# Side-chain replacements in a minibinder against a phage gp6-like head-tail connector protein

The target was the phage gp6-like head-tail connector protein from Brochothrix thermosphacta.

Target sequence: MITIVDIKTIKNALRIDHDYDDELLLDIYIPAAEIDIQTSITSNNDDSFFNDNKLYNLAVIILTNHFYEYHSIQTLDNVKDVNHSLSTLLQKLDGDYRLWAMNQQN

Starting binder sequence: SPLTALEGFKEFLKLFKKDKKEAMKFLRKILKEKGIDVDEEELLDMSMEGRIALFFLALRKEKKEN

A model of the two together, with the target as the first chain:
Amino acid sequence: MITIVDIKTIKNALRIDHDYDDELLLDIYIPAAEIDIQTSITSNNDDSFFNDNKLYNLAVIILTNHFYEYHSIQTLDNVKDVNHSLSTLLQKLDGDYRLWAMNQQN
Amino acid sequence: SPLTALEGFKEFLKLFKKDKKEAMKFLRKILKEKGIDVDEEELLDMSMEGRIALFFLALRKEKKEN
Repeated sequence: MITIVDIKTIKNALRIDHDYDDELLLDIYIPAAEIDIQTSITSNNDDSFFNDNKLYNLAVIILTNHFYEYHSIQTLDNVKDVNHSLSTLLQKLDGDYRLWAMNQQN
Repeated sequence: SPLTALEGFKEFLKLFKKDKKEAMKFLRKILKEKGIDVDEEELLDMSMEGRIALFFLALRKEKKEN
């Protein structure tokens, strides 16, 4: 699956210096984080707002790290618990999207 | 042969962007093939973190079959 945020950016931010988890990062964690963030903001399939968006990139990094870290350690007992430490970031990103979407209509 | 758990989850993500309800229908089918019985409503209400956890449970069950 092709992602907007590439694996090199993710690995640098998370300080991963090995290739052991690359398949999981490429196929599961990064795409799951991107889809989760994008669909929480819009049902639109137009990805252009998210391209070269620093706030989006940061949100993807944070959520990918959450998935990566929690899966490595966590038991199934906490499957439904979600860390919303990035909620303020997502509120800002949502506001930015709504302003951008209004300007597309005009 | 049926899809591996990994192949199924990758397809689920592609469907999720298009149509969440169809994606949950597909994910339920994949999980059930691996012996995990979860309703579509439970999958829809679940966080993405939870869906990833069920995927790794499916992977674990897949390894035991081998």

All structures and outcomes described here were predicted by computation, and none was measured in an experiment.

Mutant 1. Met48Val, in helix 4 of the binder, was inferior by the score to the starting design, which remained the template (the best design so far, on which each mutant was built). Methionine had packed against target Ala32, Asp36 and Phe67. The shorter, branched valine kept the last two but no longer reached Ala32, and binder Phe16 lost its contact with target Thr39. The site probably benefited from a longer side chain.

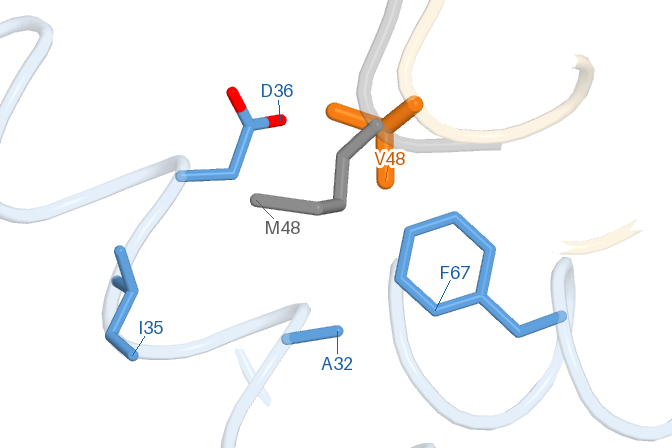
Met48Val near target Ala32, Ile35, Asp36 and Phe67, with the old side chain in gray, the new one in orange and target residues in blue. Dashes in these pictures mark polar contacts in a single prediction; only those that persist from model to model count as bonds in the text.

Mutant 2. Leu6Ile with Leu13Met, both in helix 1, gave a better predicted binder, which became the template. Leu6 had rested against target Glu23 and Ile28, whereas isoleucine only grazed target Asp27. Met13 kept the leucine's contacts with target Met1, Pro31 and Ala32. These contacts did not explain the gain, and neither replacement could be credited alone.

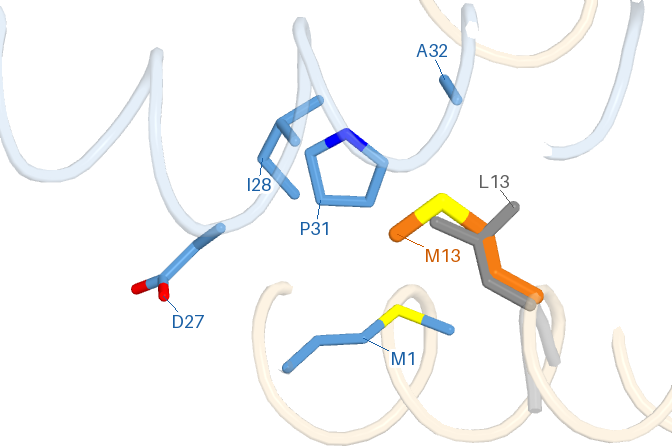
Leu13Met with target Met1, Asp27, Ile28, Pro31 and Ala32.

Mutant 3. Phe56His, in helix 4, was predicted to be beneficial and was carried forward. Phenylalanine had packed against target Leu24, Tyr29 and His71. Histidine kept the latter two and added a hydrogen bond to Tyr29, while binder Phe55 took up the contact with Leu24. Elsewhere, binder Met13 gained target Ile28, binder Met48 lost target Ala32, and binder Glu49 came near the similarly charged target Asp36. The likeliest source of the gain was that histidine could pair with the tyrosine, which a nonpolar ring could not.

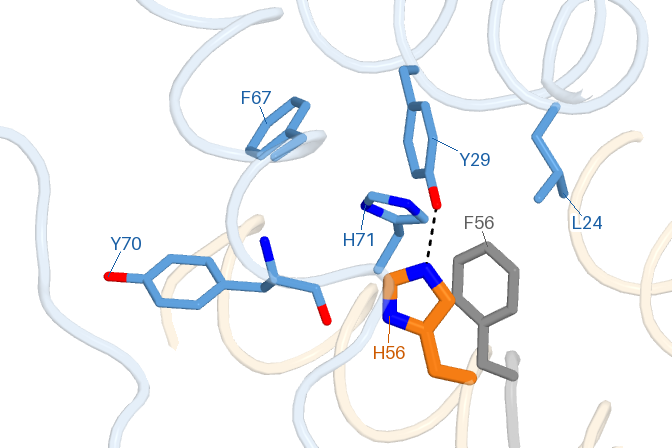
Phe56His with target Leu24, Tyr29, Phe67, Tyr70 and His71.

Mutant 4. The combination of Met48Leu and Arg60Gln, in helix 4, was expected to be a much weaker binder and was discarded. Leu48 kept target Asp36 and picked up Ala32, but lost the contact that methionine had made with Phe67. Gln60 settled against target Ile73, which arginine had only brushed, and binder Met13 gained target Ile35. Losing contact with the aromatic ring may have been costly, although the two replacements were not separated.

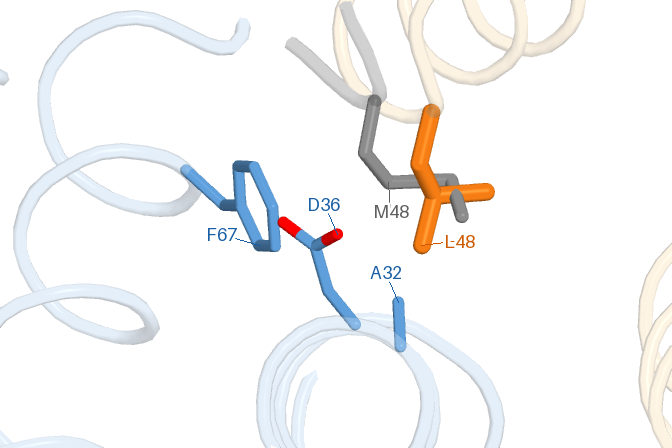
Met48Leu with target Ala32, Asp36 and Phe67.

Mutant 5. Met48Phe with Phe55Val, again in helix 4, yielded a poorer predicted binder, and the template was retained. Phe48 added target Ala32 and Ile35 to the methionine's contacts with Asp36 and Phe67. Phe55 had covered target Leu24 and Ile28, but the small valine made only marginal contact with Ile28, and neighboring binder side chains shifted their packing. Uncovering this hydrophobic patch may have outweighed the new contacts, or the rigid ring may have fitted position 48 poorly.

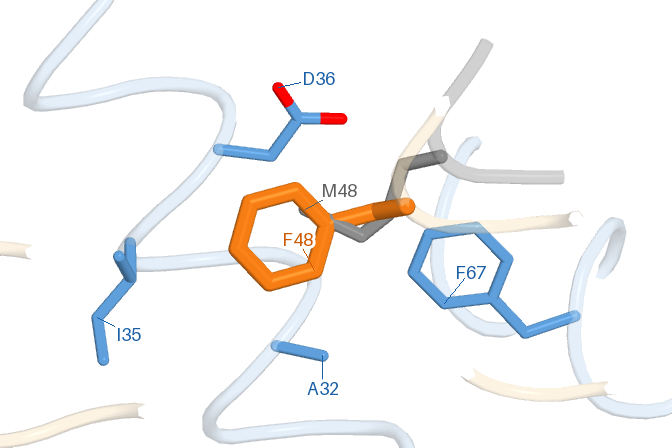
Met48Phe with target Ala32, Ile35, Asp36 and Phe67.

Mutant 6. Lys17Arg in helix 1 and Glu49Lys in helix 4 were together predicted to be neutral and were not kept. Arg17 lay against target Ile35, as lysine had, and added a hydrogen bond to target Gln38. Lys49 preserved the hydrogen bond and packing with target His66, removed the like-charge pairing with Asp36, and exchanged Phe67 for Tyr70 and Asp81. Position 49 thus appeared to tolerate either charge.

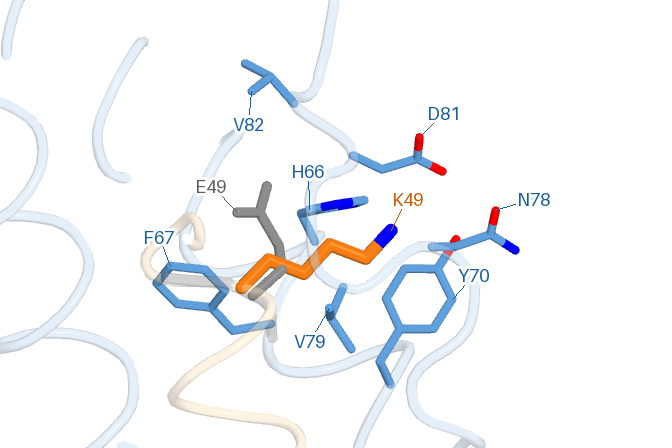
Glu49Lys with target His66, Phe67, Tyr70 and Asp81 among the surrounding residues.

Mutant 7. Lys20Arg, Glu49Gln, Gly50Ala and Arg60Val together left the design about level by the score, so the template stood. Gln49 lost the hydrogen bond to target His66 and lay against Phe67 and Tyr70, without the glutamate's repulsion from Asp36. Arg20, in helix 2, skimmed target Thr39 as lysine had. Ala50 and Val60 gave up faint contacts with target Leu76 and Ile73, respectively. Neither the His66 bond nor these peripheral contacts seemed essential.

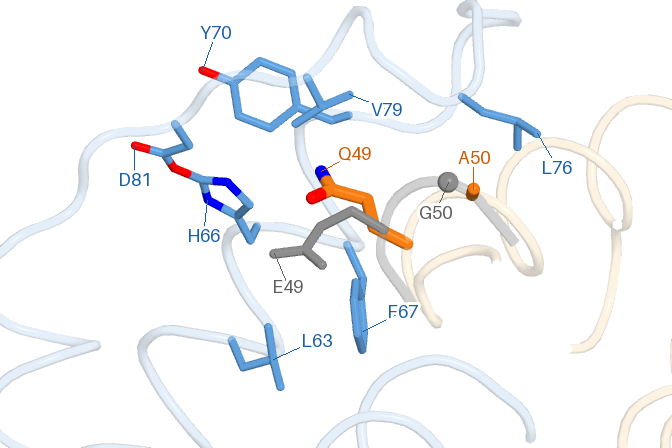
Glu49Gln and Gly50Ala with nearby target residues including His66, Phe67, Tyr70 and Leu76.

Mutant 8. Met13Leu, Met24Ala, Leu27Tyr and Glu42Lys produced a design that was superior by the score, and all four entered the template. The restored Leu13 kept target Pro31 and Ala32 and contacted Ile35 in place of Ile28. Binder Phe9, Met48 and Ile52 each gained contact with target Ala32. Binder positions 24 and 27, in helix 2, and 42, in helix 3, had no consistent target contact before or after. Closer packing around Ala32 was a plausible cause, but it could have arisen from Leu13 or indirectly from the other replacements.

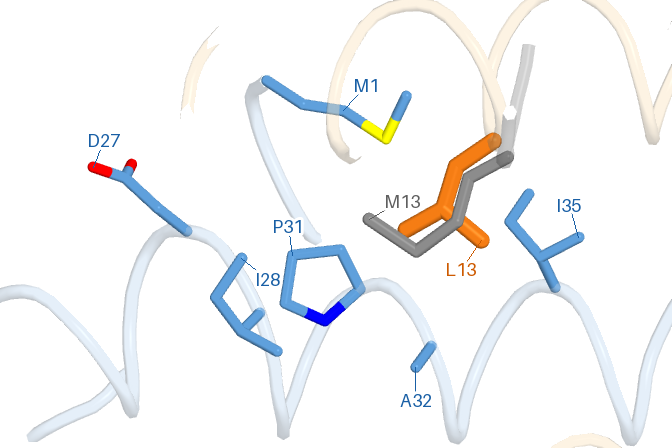
Met13Leu with target Met1, Asp27, Ile28, Pro31, Ala32 and Ile35.

Mutant 9. Phe9Ile, Lys10Gly, Lys17Ile and Leu59Met were jointly predicted to be strongly deleterious and were dropped. The mutant could not be placed reliably on the target, so its contacts were unknown. In the template, Phe9 packed against target Ile28 and Ala32, and Lys10 formed a salt bridge with target Asp27. Lys17 lay on target Ile35, hydrogen-bonded to Gln38 and paired with Asp47, while Leu59 only grazed target Leu24. Removing both positive charges and an aromatic ring probably weakened the hold of helix 1, and glycine may also have destabilized the helix.

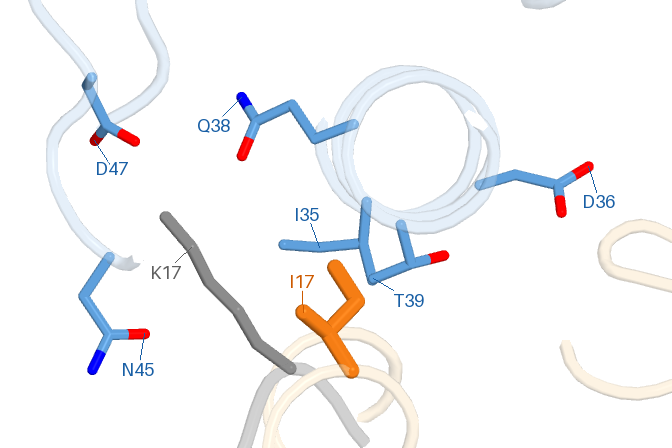
Lys17Ile, with the mutant laid onto the template's pose, beside target residues including Ile35, Gln38 and Asp47.

Mutant 10. Lys10Asn, Leu13Ile, Phe55Trp and His56Ile made a much poorer predicted binder, which was not adopted. Asn10 touched target Met1 instead of forming the salt bridge with Asp27, and Ile13 kept target Pro31 and Ile35 but lost Ala32. The bulky Trp55 held neither target Leu24 nor Ile28, and Ile56 could not hydrogen-bond to target Tyr29. Binder Ile52 gained target Ile28 and Tyr29, evidently without compensating. With losses on both helices, no single cause could be assigned.

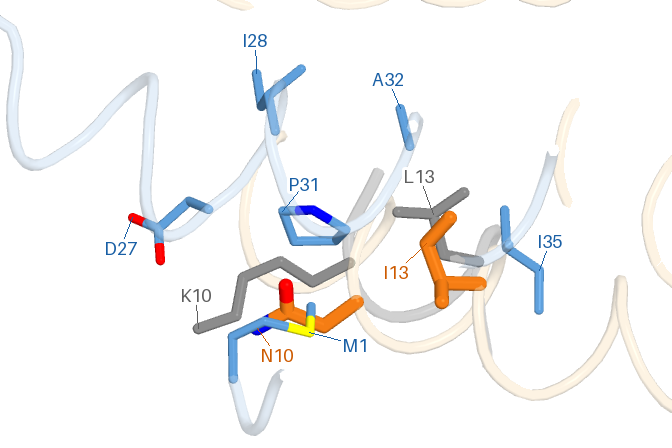
Leu13Ile and Lys10Asn with target Met1, Asp27, Ile28, Pro31, Ala32 and Ile35.

Mutant 11. With Met48Pro alone, the design was expected to be a weaker binder, and methionine was retained. Like valine, proline kept target Asp36 and Phe67 but fell short of Ala32, which binder Ile52 also lost. Binder Glu49 gained contacts with target Val79 and Lys80 but approached the negatively charged Asp81. The result again suggested that a short side chain filled this site less well.

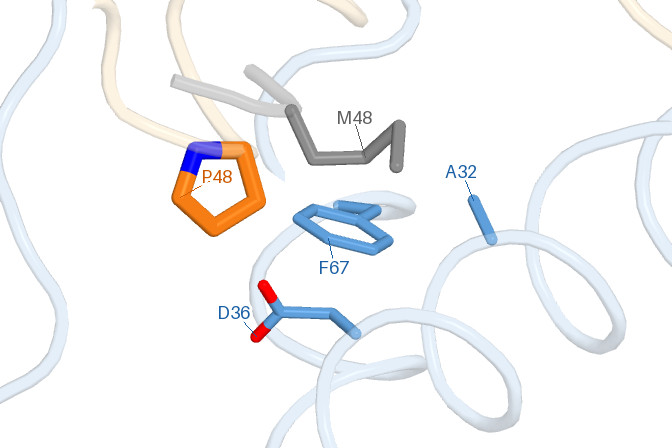
Met48Pro with target Ala32, Asp36 and Phe67.

Mutant 12. Glu49Pro with His56Asn was neither superior nor inferior by the score and was not carried forward. Pro49 still packed against target His66 and Phe67, though without the hydrogen bond. Asn56 preserved the hydrogen bond to target Tyr29, which binder Ile52 now also touched, while binder Ile6, Lys14 and Lys17 lost some packing. This suggested that hydrogen bonding at position 56 mattered more than having a ring.

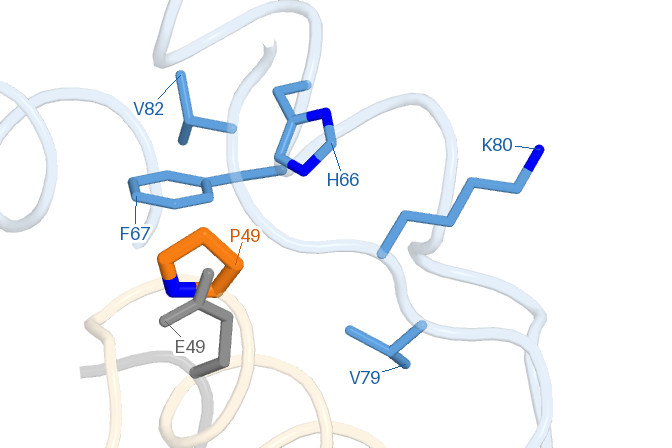
Glu49Pro with target His66, Phe67, Val79, Lys80 and Val82.

Mutant 13. Ile6Met was predicted to be neutral, and isoleucine stayed. In the template, Ile6 by now packed against target Glu23, Asp27 and Ile28, and methionine met the same residues. This site near the start of helix 1 seemed to accept either aliphatic shape.

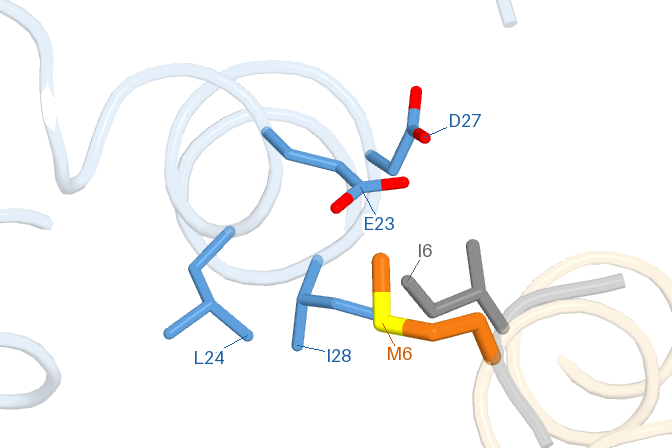
Ile6Met with target Glu23, Leu24, Asp27 and Ile28.

Mutant 14. Phe9Trp and Lys14Phe, in helix 1, gave a comparable predicted binder and did not displace the template. Trp9 kept target Ile28 but lost Ala32, Phe14 touched target Met1 just as lysine had, and binder Ile52 gained target Tyr29. The larger rings reached no new target residues, which may explain why they brought no benefit.

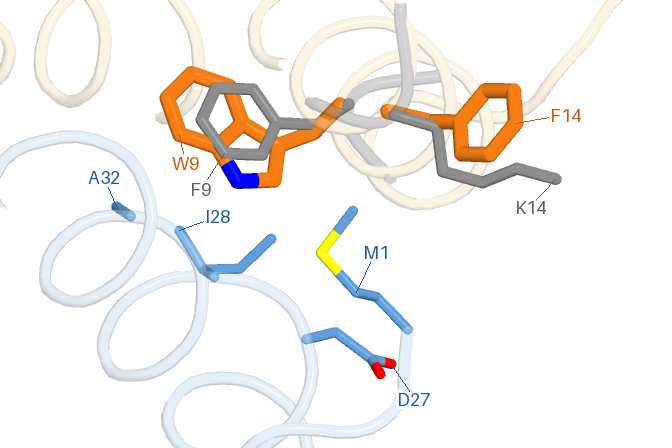
Phe9Trp and Lys14Phe with target Met1, Asp27, Ile28 and Ala32.

Mutant 15. Thr4Ser, Leu13Val, Lys20Arg and Met48Ala together were far inferior by the score and were set aside. Val13 kept target Pro31 and Ile35, and Ala48 kept target Asp36 and Phe67, but both lost Ala32. Binder Lys17 also lost its hydrogen bond to target Gln38. Binder position 4, in a loop, stayed clear of the target, and Arg20 lost a marginal contact with target Thr39. Shortening two side chains that met at Ala32 was the most likely cause.

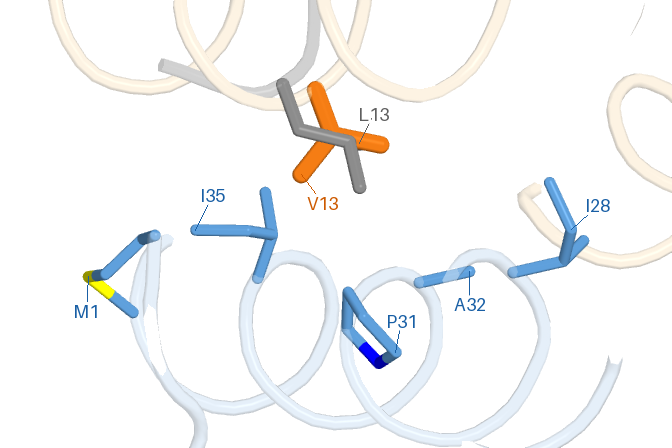
Leu13Val with target Met1, Ile28, Pro31, Ala32 and Ile35.

Mutant 16. The set Ala24Ile, Phe55Tyr, His56Ile and Glu65Ala was expected to be a considerably weaker binder, and the template was unchanged. Tyr55 kept target Ile28 but lost Leu24. Ile56 traded the hydrogen bond to target Tyr29 for glancing contacts with Tyr29 and His71, and binder Met48 lost target Ala32. Binder positions 24 and 65 made no lasting target contact. As in mutant 10, positions 55 and 56 were the probable source of the decline, but their effects could not be separated.

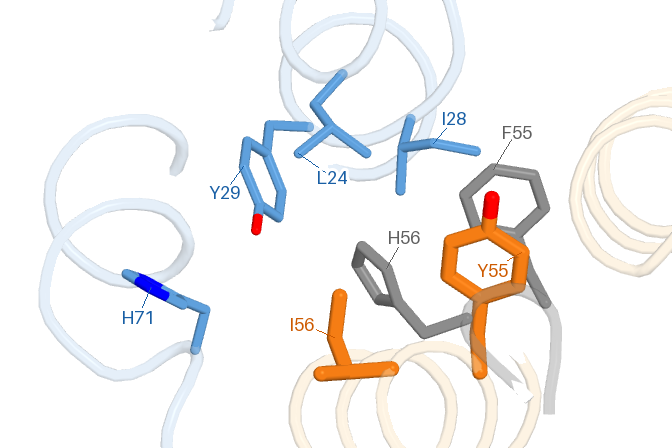
His56Ile and Phe55Tyr with target Leu24, Ile28, Tyr29 and His71.

The best design overall was mutant 8, a far better predicted binder than the starting design, with a confidently modelled interface. It carried Leu6Ile, Met24Ala, Leu27Tyr, Glu42Lys and Phe56His, while position 13 had returned to leucine.

Final binder sequence: SPLTAIEGFKEFLKLFKKDKKEAAKFYRKILKEKGIDVDEEKLLDMSMEGRIALFHLALRKEKKEN

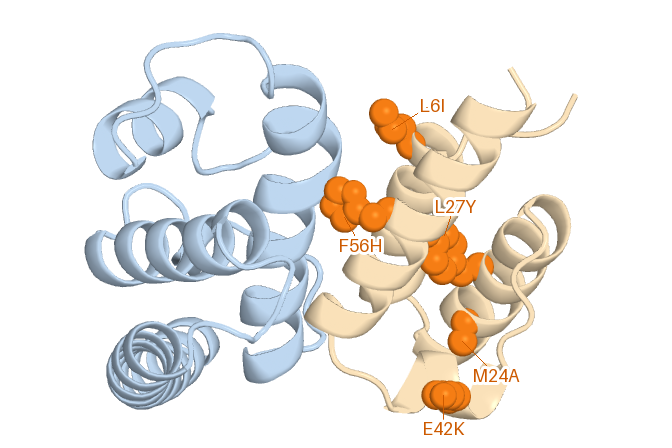
The final complex, with the target in pale blue, the binder in pale orange and the side chains that differ from the start as orange spheres.

The predictions favored a binder whose helices 1 and 4 covered the target's hydrophobic surface from Leu24 and Ile28 through Pro31, Ala32 and Ile35 to Phe67. Binder Phe9, Leu13, Met48 and Ile52 converged on target Ala32, with Phe16 covering target Ile35 and Thr39, although Phe16 and Ile52 were never varied. Position 48 did best with the long, flexible methionine, position 13 with leucine or methionine, and position 55 with phenylalanine over target Leu24 and Ile28.

Around this core, the predictions favored a hydrogen-bonding side chain, histidine or possibly asparagine, at binder position 56 facing target Tyr29. They also supported keeping positive charges at binder positions 10 and 17, opposite target Asp27 and Asp47, although these were removed only alongside other changes. Binder positions 6, 14 and 49 appeared permissive.

The clearest choice to avoid was a short side chain at binder position 48. Isoleucine or valine at 13, isoleucine at 56, and valine, tyrosine or tryptophan at 55 were also disfavored, on the less direct evidence of combined replacements.